A site built from helices poses a problem of mixed chemistry: a binder must cover nonpolar side chains while accommodating the acids and bases between them. The target here is such a helical segment of protein CASP.

Target sequence: MAANMQSMCQYWKNFDLQELQRELDTTATDLANRQDESEGSRKRLVEQSRDFKKNTPEDIRKVVAPLLKSFQVEIDSLSKRSKAAEAAFLSVYKKLIDLPDPVSVLEHAQTLQKKAQKVQDLEIENKQLRETLEEYNHEFAEVKNQG

Starting minibinder, 76 residues: SRSDDDVGPGGLSRATQALIRRLDKQQALNKLDDIIASSKFALNRQPDGHPENPRLRRELAAAQAESRRIERRFAQ

The predicted pose of the binder on its target:
Amino acid sequence: MAANMQSMCQYWKNFDLQELQRELDTTATDLANRQDESEGSRKRLVEQSRDFKKNTPEDIRKVVAPLLKSFQVEIDSLSKRSKAAEAAFLSVYKKLIDLPDPVSVLEHAQTLQKKAQKVQDLEIENKQLRETLEEYNHEFAEVKNQG
Amino acid sequence: SRSDDDVGPGGLSRATQALIRRLDKQQALNKLDDIIASSKFALNRQPDGHPENPRLRRELAAAQAESRRIERRFAQ
């Protein structure tokens, strides 16, 4: 029992949940900033596409269009995969960021376990002292009878 | 005494709550973008009389309106 409690407490101290939560906050902040940057980049591409359509003769647009479509298809595919990963991270982040650290509870349980052992030890000592006192009482009564 | 800046409603820090709001906003916009893209794709490939077109047009319009509402609500 005591060895299992100590090893569990040490495991969670080494795990360091608070450090993980700080790393998650940093990652979440980076994600939010990258989303803002991506929105800006997407808006610039929309504007460039609008300008290309207005300023480029139709014969040139027809030549370039298949290539632009291929880029659009690949960007859509990469975007879909990124959005799925972002949603998965957000779900895990929400579950972990608010977890209470178990170290305090485990340390308290370890202290209670030590106190319980001390109580048991004291009960054993008390019983031994009572037995010794009873032996002295018998010896004292025998000495008085010889006098 | 404890400051309101350290802990807000629900036990989370105000900074963490703000971060979650930013991420939730983008996730909502991403879902609406998917609906908009798929509805436009279906409408462009189907003939004008296709039985699903009225539903797809309503879904497209609703998603576009909600996306504009979300962006307006969070505009700086």
């Amino acid at each position: 029992m005591a060895a299992n409690m100590q090893s569990m407490c040490q495991y969670w101290k080494n795990f360091d949940l608070q450090e993980l939560q700080r790393e998650l906050d940093t990652t979440a902040t980076d994600l939010a900033n990258r989303q803002d940057e991506s929105e800006g980049s997407r808006k610039r591409l929309v504007e460039q596409s609008r300008d290309f359509k207005k300023n480029t003769p139709e014969d040139i647009r027809k030549v370039v269009a298949p290539l632009l479509k291929s880029f659009q298809v690949e960007i859509d595919s990469l975007s879909k995969r990124s959005k799925a990963a972002e949603a998965a991270f957000l779900s895990v982040y929400k579950k972990l960021i608010d977890l209470p650290d178990p170290v305090s509870v485990l340390e308290h349980a370890q202290t209670l376990q030590k106190k319980a052992q001390k109580v048991q030890d004291l009960e054993i000592e008390n019983k031994q002292l009572r037995e010794t006192l009873e032996e002295y009482n018998h010896e004292f009564a025998e000495v008085k009878n010889q006098g | 005494s404890r400051s309101d800046d350290d802990v807000g409603p629900g036990g989370l820090s105000r900074a963490t709550q703000a971060l979650i709001r930013r991420l939730d906003k983008q996730q909502a916009l991403n879902k609406l973008d998917d609906i908009i893209a798929s509805s436009k794709f279906a409408l462009n490939r189907q003939p004008d009389g296709h039985p699903e077109n009225p539903r797809l047009r309503r879904e497209l319009a609703a998603a576009q309106a909600e996306s504009r509402r979300i962006e307006r609500r969070f505009a700086q």

All structures and binding effects here are computed predictions, not measurements. At the start, the binder's first helix lays T16, L19, I20 and L23 against mostly nonpolar target residues, while its R22 and D24 form salt bridges. Every mutation is in the binder, and each mutant is made from and compared with the reference, the best design so far.

The first mutant is I20→L + R22→E, and it is predicted to impair binding severely. In the reference, binder I20 rests on target Y93, while R22 touches target A32, hydrogen-bonds to N33 and pairs with D36. The mutant cannot be placed reliably. Glutamate facing D36 would plausibly be repelled, though the leucine may contribute.

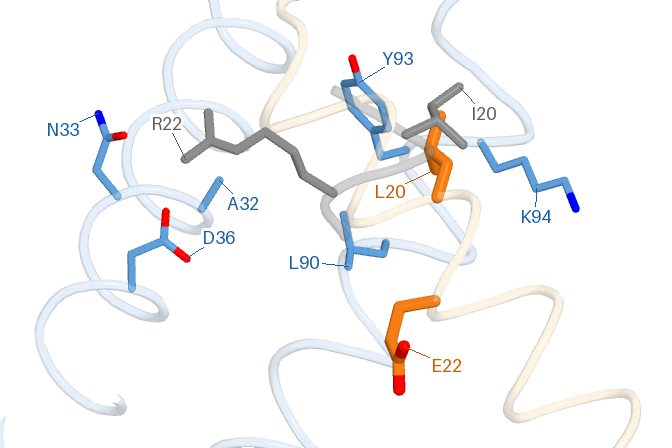
I20→L + R22→E near target N33, D36 and Y93, with old side chains gray, new ones orange and target residues blue. Only one of the repeated predictions is pictured each time, with dashes for its possible hydrogen bonds; the text counts only contacts that most of the models share.

The L23→E change greatly hurts predicted binding. Binder L23 sits among target L31, A32 and L90, and no dependable complex emerges with glutamate. The likely cost is burying a charge in a nonpolar patch.

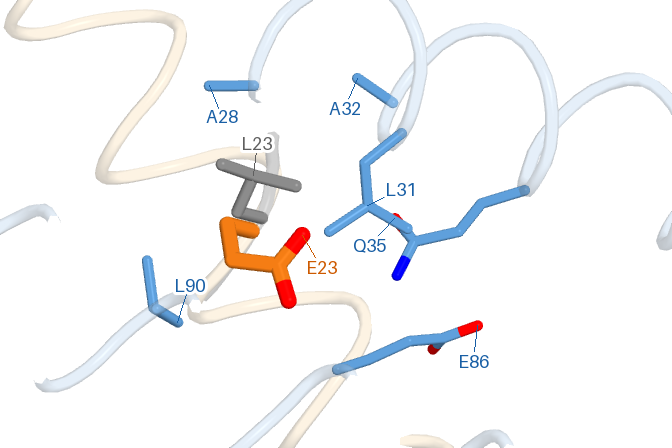
L23→E laid onto the earlier design's pose, near target L31, A32 and L90.

Consider T16→L + Q27→V. Relative to the reference, computed affinity falls sharply. Binder T16 lies against target I97, and Q27 only grazes target A87 and L90. Both replacements remove polar groups, but the mutant's placement is uncertain and neither can be singled out.

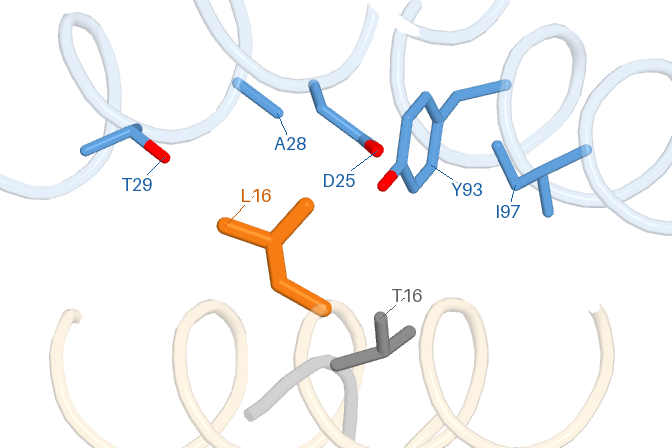
T16→L near target D25, Y93 and I97.

Against the reference, G11→K + D24→W loses heavily on predicted affinity. Binder G11, in a loop, brushes target D98, while D24 pairs with target K94. No trustworthy arrangement results. Tryptophan cannot keep that salt bridge, and replacing glycine may also restrict the loop.

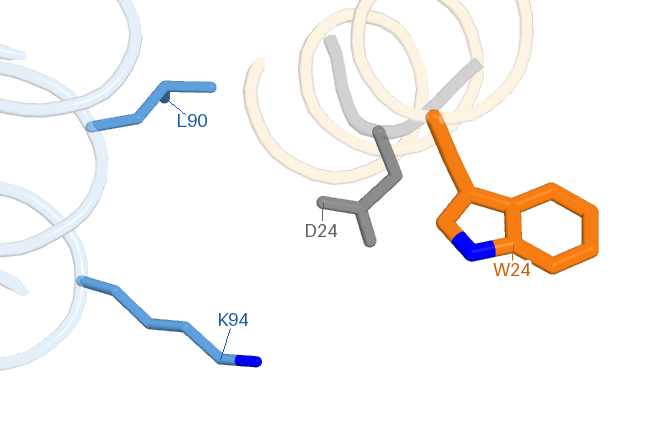
D24→W near target L90 and K94.

When Q27→V + N30→D is set against the reference, its modeled binding is far inferior. Binder N30 lies against target K83, so aspartate might seem a natural partner, yet the mutant finds no convincing fit. The old contacts do not explain this loss.

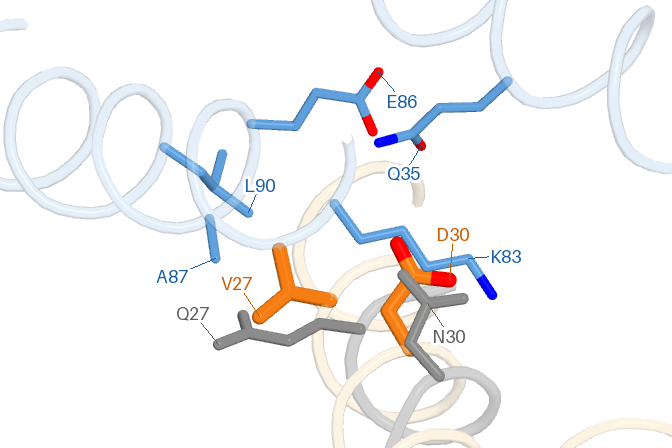
Q27→V + N30→D near target K83, E86, A87 and L90.

Modeled next is Q27→V + S39→T, which appears to impair binding. Binder S39 has no consistent target partner, and the mutant's position is again unresolved. Every mutant carrying Q27→V has lost, perhaps because β-branched valine suits helices poorly, but it has not been tried alone.

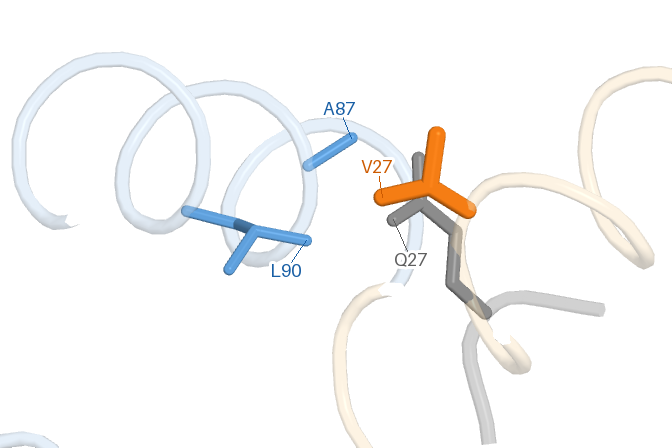
Q27→V near target A87 and L90.

The D4→S + Q26→R change helps predicted binding and becomes the reference. Binder position 4, in a loop, makes no lasting contact in either form. At position 26, arginine keeps the contact with target Q35 and reaches E39 to form a salt bridge. A long cation suits this acidic stretch and is the likelier cause, although the mutations are not separated.

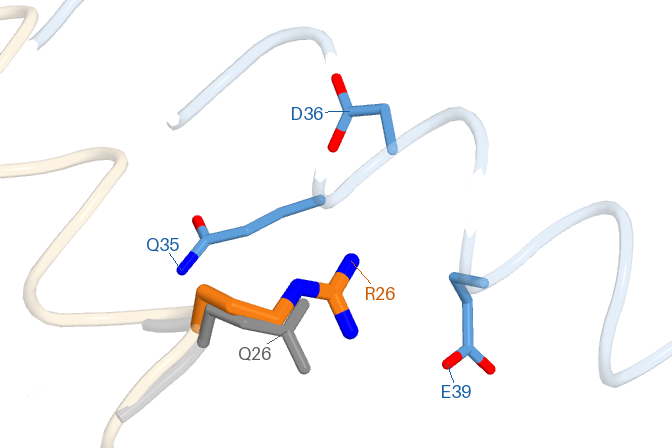
Q26→R near target Q35, D36 and E39.

Consider I20→F + D33→Q. Expected affinity is lower than the reference's. Phenylalanine extends binder position 20 from target Y93 to K94 and I97. Glutamine at 33 removes a like charge near target E39, but gives up a salt bridge to R42 and merely skims K83. The lost bridge may outweigh the added packing, or the ring may fit poorly.

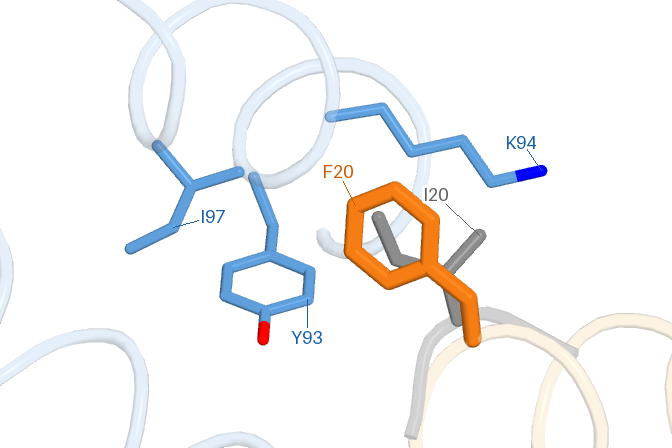
I20→F near target Y93, K94 and I97.

Against the reference, L23→F + Q27→F loses by a wide margin on computed affinity. Binder F23 keeps target L31 and L90 but trades A32 for A28 and Q35, while position 27 loses its contact with target A87. Aromatic rings may be too bulky here, though either could be responsible.

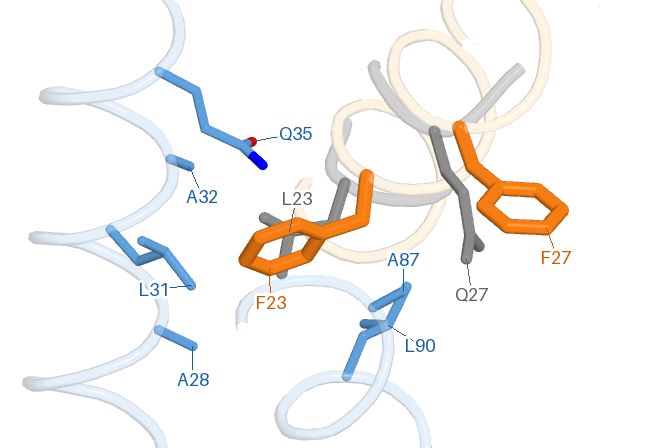
L23→F + Q27→F near target L31, A32, A87 and L90.

Set against the reference, P9→A + L19→I shows superior predicted binding, and both mutations are carried forward. Binder position 9 has no regular target contact before or after. Position 19 keeps target A28 and exchanges T29 for D25 and Y93, while binder L23 also gains Y93. Closer packing around this tyrosine is a reasonable explanation, though an effect of removing the loop proline remains possible.

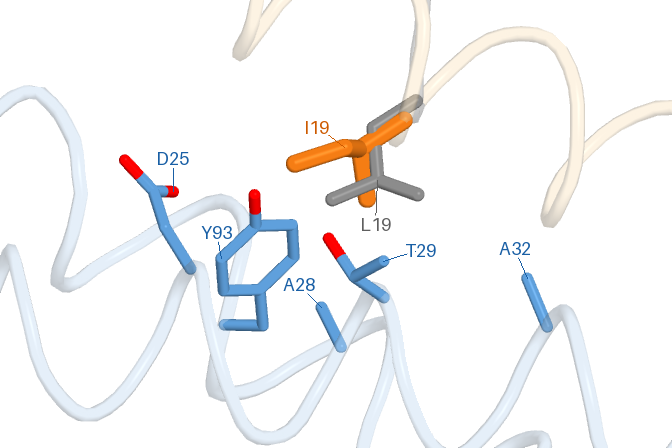
L19→I near target D25, A28, T29 and Y93.

The mutant modeled here is D24→I + R26→Q, and it appears to weaken binding greatly. In the reference, binder D24 pairs with target K94, and R26 with target D36 and E39. The mutant has no reliable bound structure. Neutral side chains cannot make those salt bridges, which probably accounts for the loss.

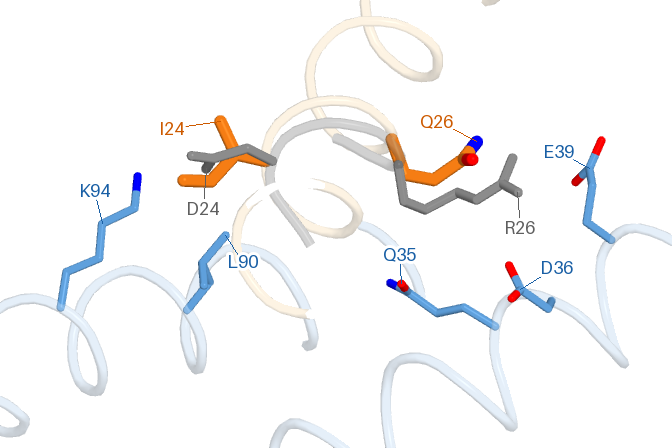
D24→I + R26→Q near target D36, E39 and K94.

The K40→Q change greatly helps predicted binding and gives the new reference. Binder K40 has no stable partner, whereas glutamine settles against target V46. Elsewhere, binder N30 and D33 gain backbone hydrogen bonds to target K83 and R42 respectively, and D33 meets target E39. Binder R26 loses its bridge to E39, and Q27 its contact with target L90. Since target R42 and R50 flank V46, removing a positive charge may let the helix seat better.

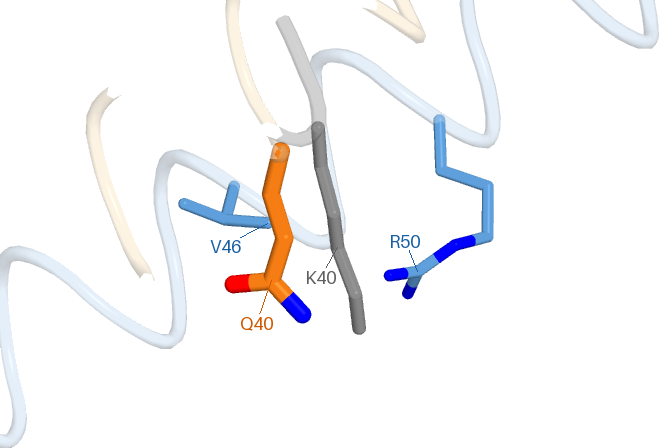
K40→Q near target V46 and R50, with the old binder laid onto the new pose.

Consider L12→V + F41→Y. Computed affinity drops far below the reference's. Binder F41 nestles among target R42, L45, V46, S49 and Q72, but tyrosine holds none of these contacts. Binder V12 keeps target D98 and loses I97. The backbone hydrogen bonds of binder N30 and D33 vanish, although R26 regains its bridge to target E39. The added hydroxyl may be hard to bury, but the shorter loop side chain could share the blame.

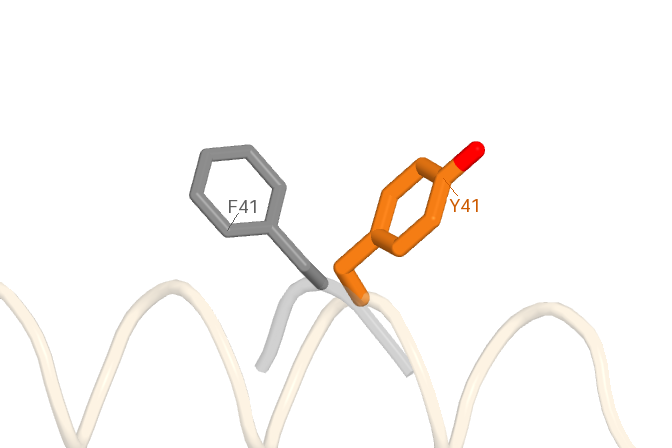
F41→Y, with the old binder laid onto the new pose and no target residue close enough to draw.

Against the reference, S1→Y roughly ties on predicted affinity and is not kept. Where serine has no settled contact, tyrosine lies against target L17 and L99 and makes backbone hydrogen bonds with Q21, L96 and I97. Binder R2 also engages target D98, L99 and D101. However, binder L12 loses target D98 and I20 loses target Y93, so gains and losses may cancel.

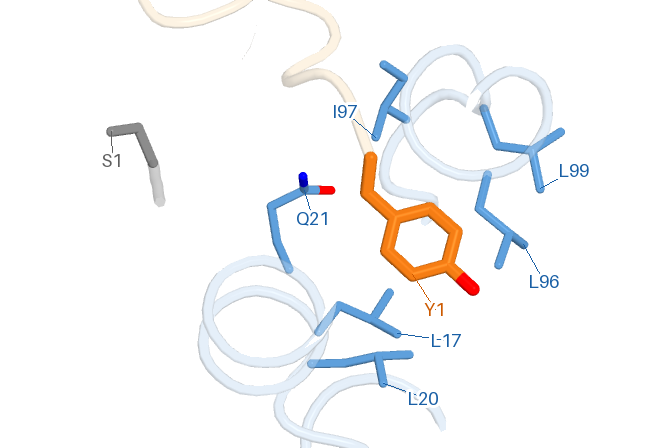
S1→Y near target L17, Q21, L96, I97 and L99, with the old binder laid onto the new pose.

When D24→E + F41→M is set against the reference, modeled binding is about the same, so the reference stands. Binder E24 preserves the bridge to target K94. Methionine keeps target V46, S49 and Q72 but not R42 or L45. Binder I20 gains target K94, and S38 moves a hydrogen bond from target Q72 to D76. Each replacement seemingly retains enough of the original chemistry.

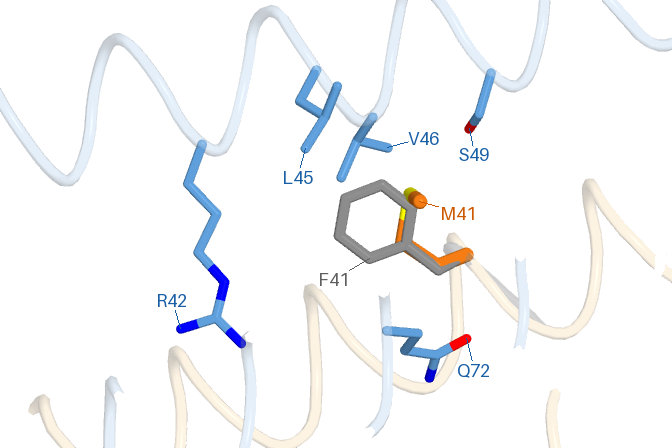
F41→M near target R42, L45, V46, S49 and Q72.

Modeled in this case is T16→H + S38→H, which appears to leave binding essentially unchanged and is not adopted. Binder H16, like threonine, hydrogen-bonds to target D25 and touches I97. Binder H38 keeps the hydrogen bonds to target Q72 and adds one to D76. That gain may be offset as binder L12 loses target I97 and L23 loses target Y93.

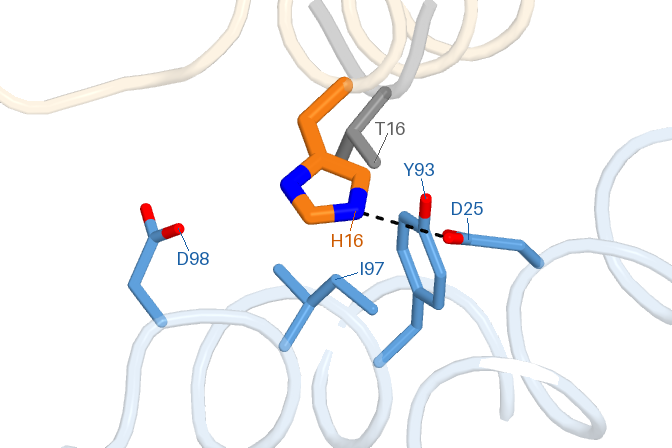
T16→H near target D25, Y93, I97 and D98.

The best design overall carries D4→S + P9→A + L19→I + Q26→R + K40→Q. It is predicted to bind far better than the start, with a confidently modeled interface.

Final sequence: SRSSDDVGAGGLSRATQAIIRRLDKRQALNKLDDIIASSQFALNRQPDGHPENPRLRRELAAAQAESRRIERRFAQ

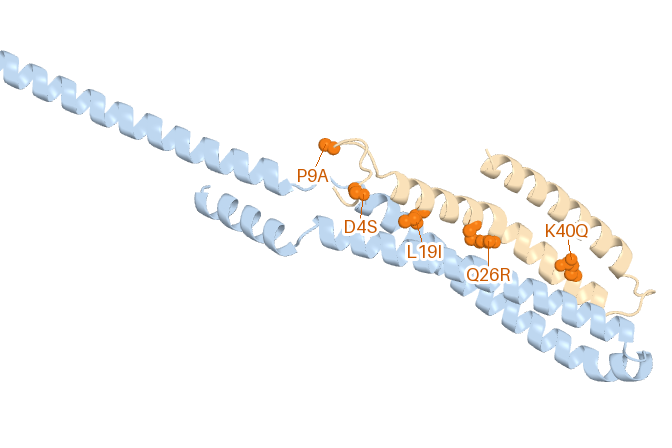
The whole final complex, with the target pale blue, the binder pale orange and side chains that differ from the start as orange spheres.

The predictions favor a long binder helix with two nonpolar anchors. At one, aliphatic I19, I20 and L23 cover target A28, L31, A32, L90 and Y93. At the other, binder F41 sits by target L45 and V46, where a methionine-bearing mutant does about as well. Beside it, neutral glutamine in place of lysine at binder position 40 is the only gain traced to a single mutation.

The favored charges complement the target's: arginines at binder 22 and 26 facing target D36 and E39, an acid at binder 24 for target K94, and aspartates at binder 33 and 34 near target R42 and K83. Binder positions 16 and 38 suit hydrogen-bonding side chains, and extra contacts at the N-terminus bring no clear predicted benefit.

The predictions argue against glutamate at binder position 23 and lysine at 40. With less certainty, because these mutations come in pairs, they also disfavor reversing or removing the salt-bridging charges, phenylalanine at 20, 23 or 27, leucine at 16, valine at 27 and tyrosine at 41.